# Mutations in a nanobody against an Aminiphilus winged helix-turn-helix domain-containing protein

Target sequence: MEVSQVLSVETIGEAAGVVWSHLSENGRTTLTALHKAIPLPDRLVDTAVGWLAREKKIAFETEGRTTYLFLL

Starting nanobody, numbered sequentially rather than by an antibody scheme: QVQLVESGGGLVQAGDSLRLACAASGISVSRYVIGWFRQAPGKEREYIARIYGLLGVAYYADSVKGRYTISRDNAKNTAYLQMNSLKPEDTANYYCAAMSIFILGPGEEDFAYWGQGTQVTVSS

Backbone model:
């Protein structure tokens, strides 16, 4: 089993850094675009987004039916 | 007793390739973000690449994107920087550094451990 398929404090914590780095380089994005861009399983990316939200590092914005996330 | 030791530097010609190694002890590369920095004479130290040791995801500064590849071998507890198509402008002292996987926003100040550097000189 690849390490990226395992949910743990360590994989989620590192994945939060990966998501942070993506947002820093690319600006705001949708969750769908994030899943396509980051070479990690969608479930791990989602937990990483939750980590960033808990740390107040990101915000969400809804325009029409689309929700965006971006660094604060 | 954390120690990072760079090796593989030397004098090469423009267009050549070179592979640097960063051997770690006292920490596991798989538990850290490993970065490479360089400093040319009279210039500020420059971030060039980093790899997330556990998941293996890598990022690059624009100045080296497409020419450099960072990797790691967790079994050897070593990170690598493959440098291709070298230019005289790549002449610098190259440092590896490590920071916690839990730190967001990798500024130079967030790297807790640093090697002593290995010199790369690219002549025309």

All structures and binding effects described here were computed, and experiments might give different answers.

## R50->K, Y52->R, L54->I and Y59->M

These mutations all lay in CDR2. Binder R50, Y52 and Y59 had hydrogen-bonded around target G17, V18 and S21, while binder L54 had rested against target V3, E10 and T11. The mutant's predicted grip on the target loosened, and the starting design remained the running best.

K50 kept the bond to target S21, and R52 formed a salt bridge with target E14. However, both tyrosines' hydrogen bonds disappeared, and I54 missed target V3 and T11. These losses may have outweighed the new charge pair, although no single mutation could be blamed.

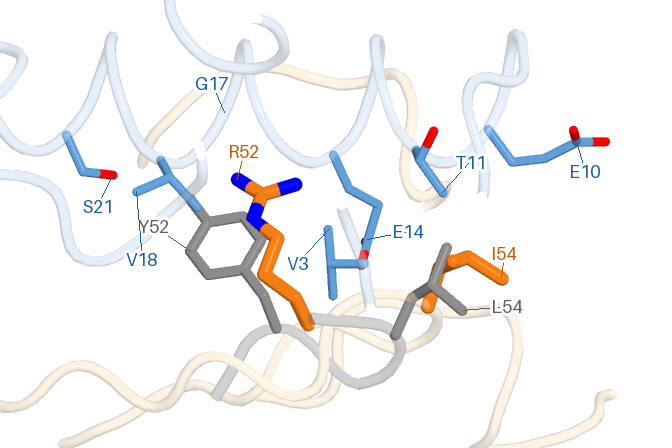
Y52->R and L54->I near target V3, T11, E14 and S21, with old side chains gray, new ones orange and target residues blue. Here and below, any dashes link polar atoms that lie close in one sampled model; the description keeps to bonds found in a majority of the models.

## Y52->R, L55->Y, L104->V and P106->I

Alongside the Y52 mutation, this mutant altered CDR2 residue L55, which had nestled among target V3, S4, E14, A15, L40 and L44. In CDR3, L104 had touched target A16, W20, L52 and K57, and P106 had touched target W20. The combination appeared to impair modeled binding and was dropped.

Y55 hydrogen-bonded to the backbone of target S4 but lost V3, A15 and L44. V104 fell short of target A16, and I106 made no lasting contact. Reduced nonpolar packing was a plausible cause, despite R52 again pairing with target E14.

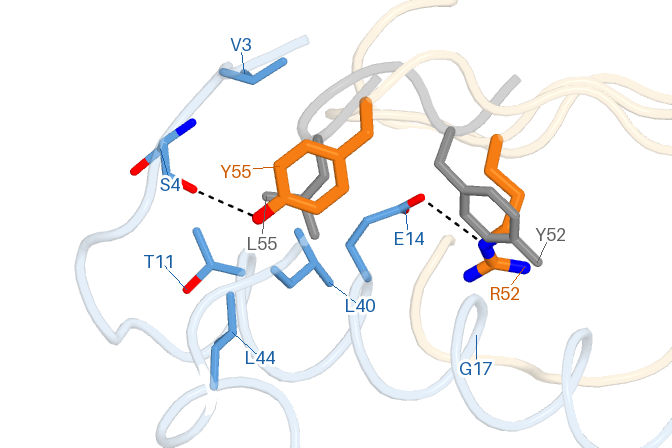
L55->Y and Y52->R beside target S4, E14, G17, L40 and L44.

## L104->Y

Binder L104 had offered only a hydrocarbon side chain to target A16, W20, L52 and K57. With tyrosine in its place, the prediction was improved binding, and this mutant became the running best.

Y104 retained those neighbors, added target G17 and E55, and hydrogen-bonded to target W51 and E55. The site seemed to suit a ring that could cover its nonpolar surface while presenting a hydroxyl to polar partners.

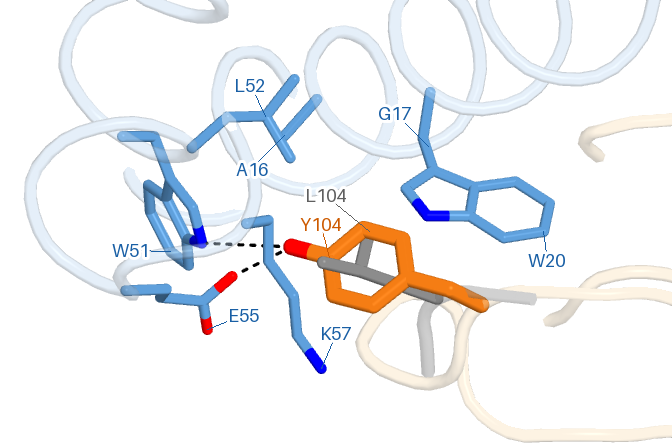
L104->Y among target A16, W20, W51, L52 and E55.

## L55->R

Binder L55 had occupied a largely nonpolar patch that included target V3, A15, L40 and L44. Arginine here made for a worse predicted binder and was not kept.

R55 preserved the backbone hydrogen bond to target E14 but otherwise touched only target L40. Its charged tip found no salt bridge, so it probably gave up leucine's hydrophobic burial for little return.

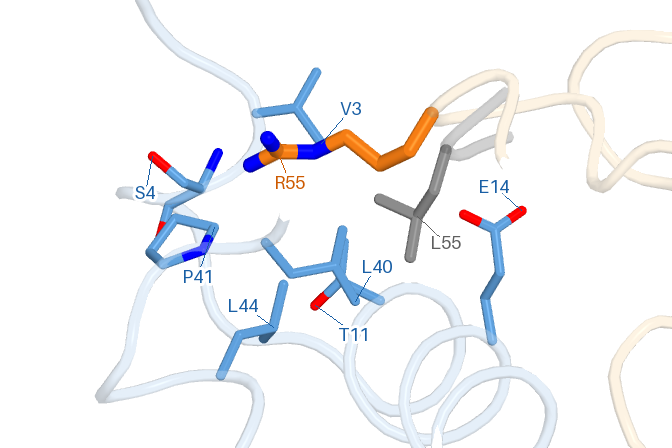
L55->R near target V3, S4, E14, L40 and L44.

## L54->Y

In the running best, binder L54 had lain against target V3, E10, T11 and E14. Following its replacement by tyrosine, predicted binding was reduced, and leucine stayed.

Y54 kept the backbone bond to target E14 but lost V3, while binder L55 and V57 slipped from target S4 and L40, respectively. The larger ring may have disturbed the seating of the whole loop.

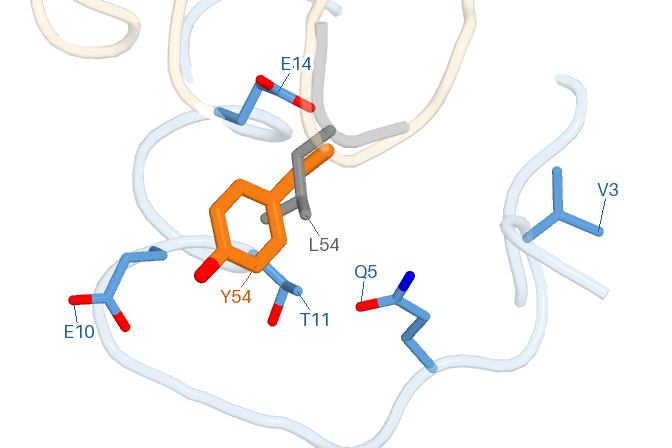
L54->Y beside target V3, E10, T11 and E14.

## Y52->R

Binder Y52, now mutated alone, had covered target E14, G17 and V18 and hydrogen-bonded to S21 and the G17 backbone. Predicted engagement of the target intensified, and R52 joined Y104 in the running best.

The arginine exchanged most of those contacts for a salt bridge with target E14, which apparently paid for them in this background. The earlier setbacks involving R52 therefore probably owed more to its companion mutations, although those mutants had also lacked Y104.

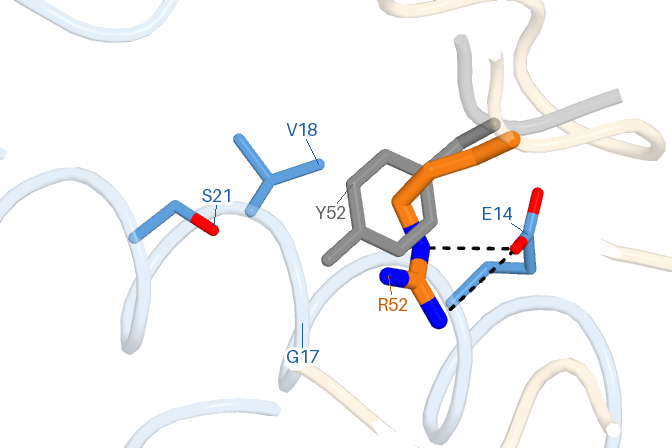
Y52->R near target E14, G17, V18 and S21.

## I101->Y

Binder I101, in CDR3, had leaned on target E10 and E14. The predicted grip of the tyrosine mutant loosened sharply, and the mutation was set aside.

The complex could not be modeled reliably, so no contacts explained the result. One possibility was that the ring competed for space with binder R52, which also used target E14.

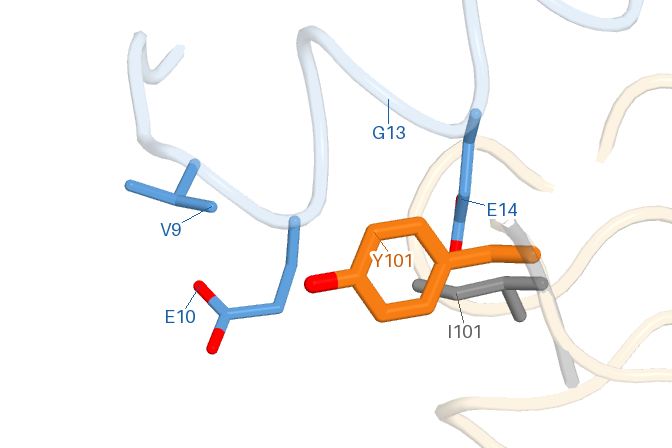
I101->Y near target V9, E10, G13 and E14.

## G53->F, L54->I, L55->F and Y104->F

Binder G53 had only grazed target E14, while L54 and L55 had held the surrounding surface, including target V3, T11, A15 and L40. Binder Y104 had hydrogen-bonded to target W51 and E55. Together, the mutations appeared to impair modeled binding severely, and none was retained.

F53 gained nothing, and I54 lost target V3 and T11, although F55 picked these up. F104 lacked the hydroxyl for its hydrogen bonds, and binder R52 lost its salt bridge. Added hydrophobic bulk seemed a poor substitute for these polar interactions, but the individual effects could not be separated.

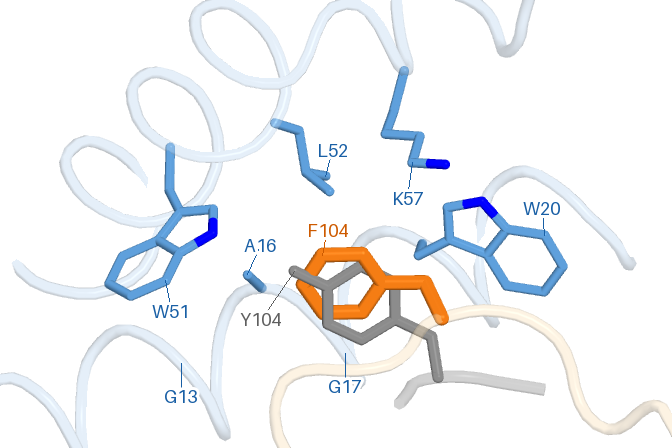
Y104->F among target A16, G17, W20, W51 and L52.

## Y104->M

Binder Y104 had set its ring against target A16, G17, W20 and L52 while bonding to W51 and E55. For methionine, the prediction was greatly impaired binding, so tyrosine remained.

No dependable binding geometry emerged. A flexible chain with neither ring nor hydroxyl presumably anchored CDR3 poorly.

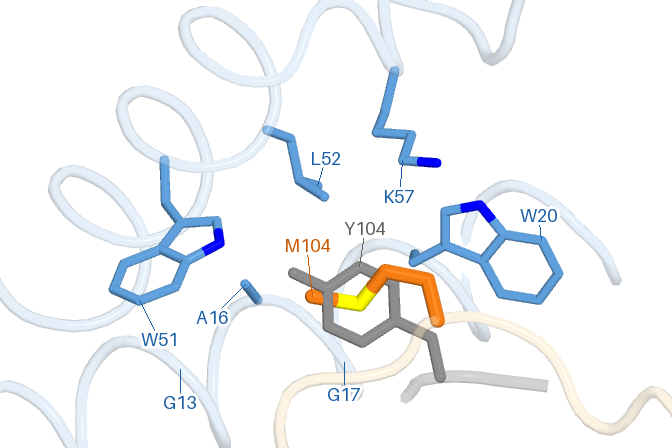
Y104->M among target G17, W20, W51, L52 and K57.

## L54->F, V57->I, Y59->K and F102->E

Binder L54 had contacted target V3, E10, T11 and E14, while binder V57 and Y59 had touched target V18 and S21, respectively. In CDR3, F102 had lain against target V9, E10, G13 and W51. This set made for a far worse predicted binder and was discarded.

The mutant's placement on the target was too uncertain to yield contacts. A glutamate beside target E10 might have been repelled, and a ring at binder position 54 had been unfavorable before, but neither explanation was isolated.

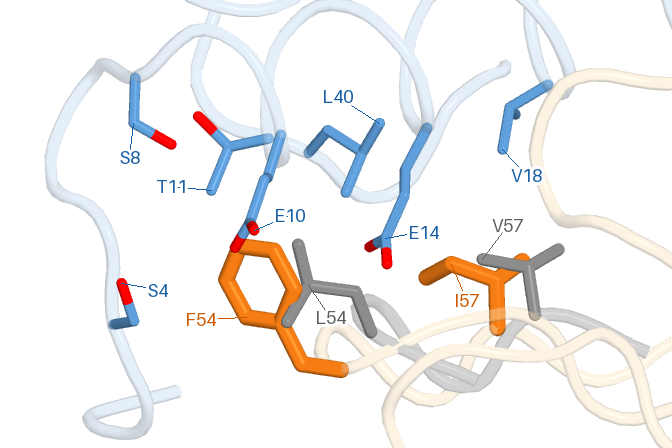
L54->F and V57->I near target E10, T11, E14, V18 and L40.

## R52->Y, M99->K, I101->Y and P106->S

Binder R52 had formed the salt bridge with target E14, and I101 had touched target E10 and E14. Neither M99 nor P106, both in CDR3, had maintained contact in the running best. Following these mutations, predicted binding was enhanced, and all four were carried forward.

The restored Y52 covered target E14, G17 and V18, and Y101 reached target G13, E14 and W51. Binder G53 gained a backbone bond to target E14, and L55 added target T11 and L44, although F102 withdrew from target V9 and G13. K99 and S106 made no persistent contact. Since Y101 had fared badly alongside R52, its value evidently depended on context. Position 52 was a plausible influence, but indirect effects from positions 99 and 106 could not be excluded.

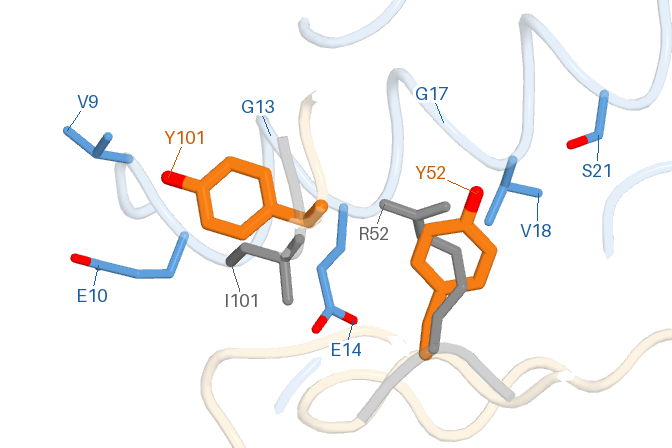
R52->Y and I101->Y beside target G13, E14, G17 and V18.

## V57->T

Binder V57 had touched only target V18. Predicted engagement persisted essentially unchanged with threonine, and the running best kept valine.

T57 made the same contact, although binder Y52 lost its own with target V18. The similar branched shapes of valine and threonine probably mattered more here than their difference in polarity.

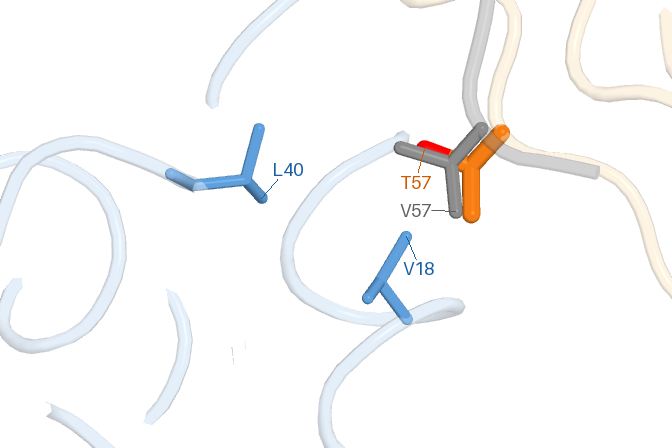
V57->T near target V18 and L40.

## Y52->L

Binder Y52 had stretched along a target helix, across E14, G17 and V18. The predicted grip of the leucine mutant loosened greatly, and it was rejected.

The new leucine reached only target E14, and nearby binder L54, V57 and Y59 lost target V3, V18 and S21, respectively, despite some gains elsewhere. Leucine seemingly provided neither tyrosine's broad coverage nor arginine's compensating charge.

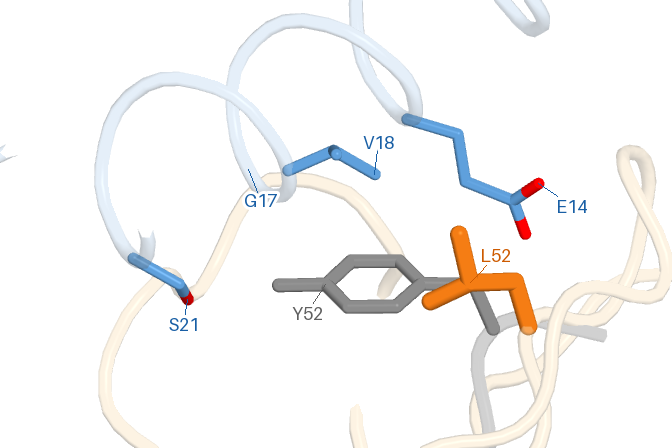
Y52->L beside target E14, G17, V18 and S21.

## Y104->F

This mutation removed only the hydroxyl through which binder Y104 had bonded to target W51 and E55. It appeared to impair modeled binding, and tyrosine was retained.

F104 still lay against target G17, W20, L52 and K57 and added A16, but the hydrogen bonds and the E55 contact vanished. With the ring largely in place, the comparison suggested that the hydroxyl itself contributed.

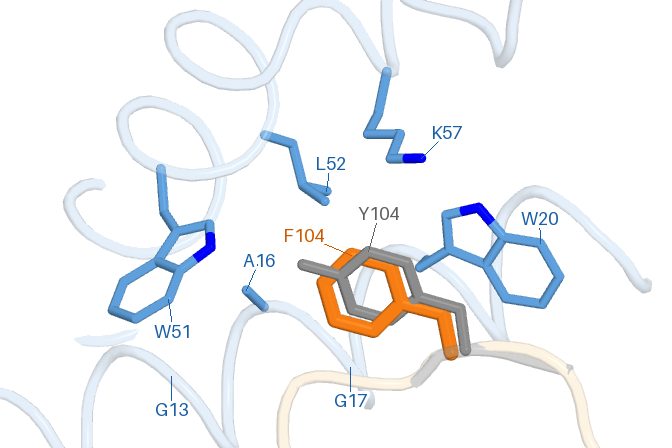
Y104->F among target G17, W20, W51, L52 and K57.

## R50->Y

Binder R50 had hydrogen-bonded to target S21. For tyrosine, the prediction was roughly unaltered binding, and the running best did not change.

Y50 kept that bond and also rested against the serine, while binder Y52 and Y59 regained hydrogen bonds. However, binder R31, in CDR1, lost its salt bridge with target E10, and Y104 lost its bond to target W51. The gains and losses may have canceled.

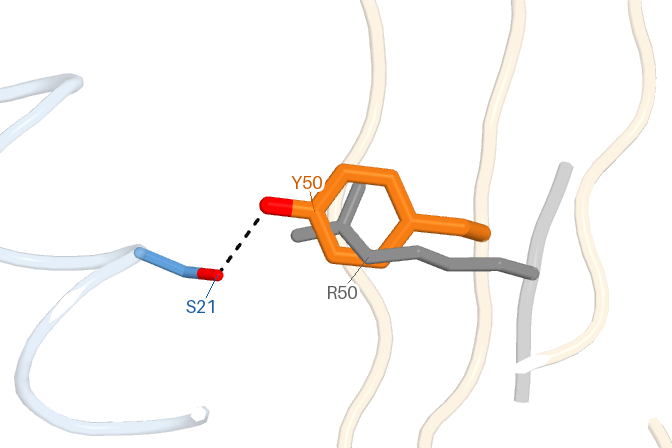
R50->Y beside target S21.

## R31->G, Y52->P, Y59->F and Y101->I

Binder R31 had paired with target E10, Y52 had covered target E14, G17 and V18, Y59 had touched target S21, and Y101 had reached target G13, E14 and W51. These mutations made for a much worse predicted binder and were not adopted.

G31 lost the salt bridge, P52 touched only target E14, and I101 contacted target E10 and E14 but not G13 or W51. F59 added target V18. The reduced coverage at position 52 resembled that of the leucine mutant and may have contributed, though the combination prevented firm attribution.

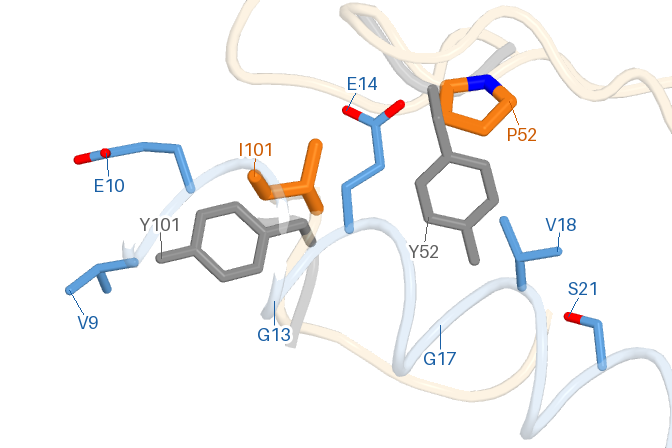
Y101->I and Y52->P near target E10, G13, E14, G17 and V18.

## The final design and the target's preferences

The best design overall carried M99->K, I101->Y, L104->Y and P106->S, with position 52 returned to tyrosine. Its interface was modeled confidently, and its predicted binding was far better than that of the starting nanobody.

Final sequence: QVQLVESGGGLVQAGDSLRLACAASGISVSRYVIGWFRQAPGKEREYIARIYGLLGVAYYADSVKGRYTISRDNAKNTAYLQMNSLKPEDTANYYCAAKSYFIYGSGEEDFAYWGQGTQVTVSS

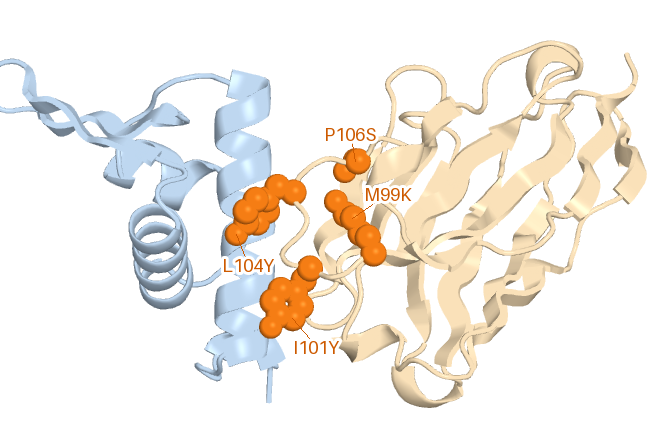
The whole final complex, with the target pale blue, the binder pale orange and side chains that differ from the start as orange spheres.

The predictions favored an interface carried by CDR2 and CDR3. Binder position 104 was best served by tyrosine, with its ring against target W20 and L52 and its hydroxyl available to W51 and E55. Positions 54 and 55 favored leucines, which covered the target around V3, T11, L40 and L44 while the loop backbone bonded to E14. Position 52 called for either a tyrosine spanning target E14, G17 and V18 or an arginine pairing with E14. Tyrosine at 101 was favored only in combination with Y52, K99 and S106.

Binder R31 supplied a salt bridge to target E10, although it was never mutated alone. Position 50 tolerated either arginine or tyrosine as a hydrogen-bond partner for target S21, and position 57 accepted valine or threonine. The predictions argued against tyrosine at 54, arginine at 55, leucine at 52, loss of the hydroxyl at 104, and introducing Y101 alone into a design bearing R52.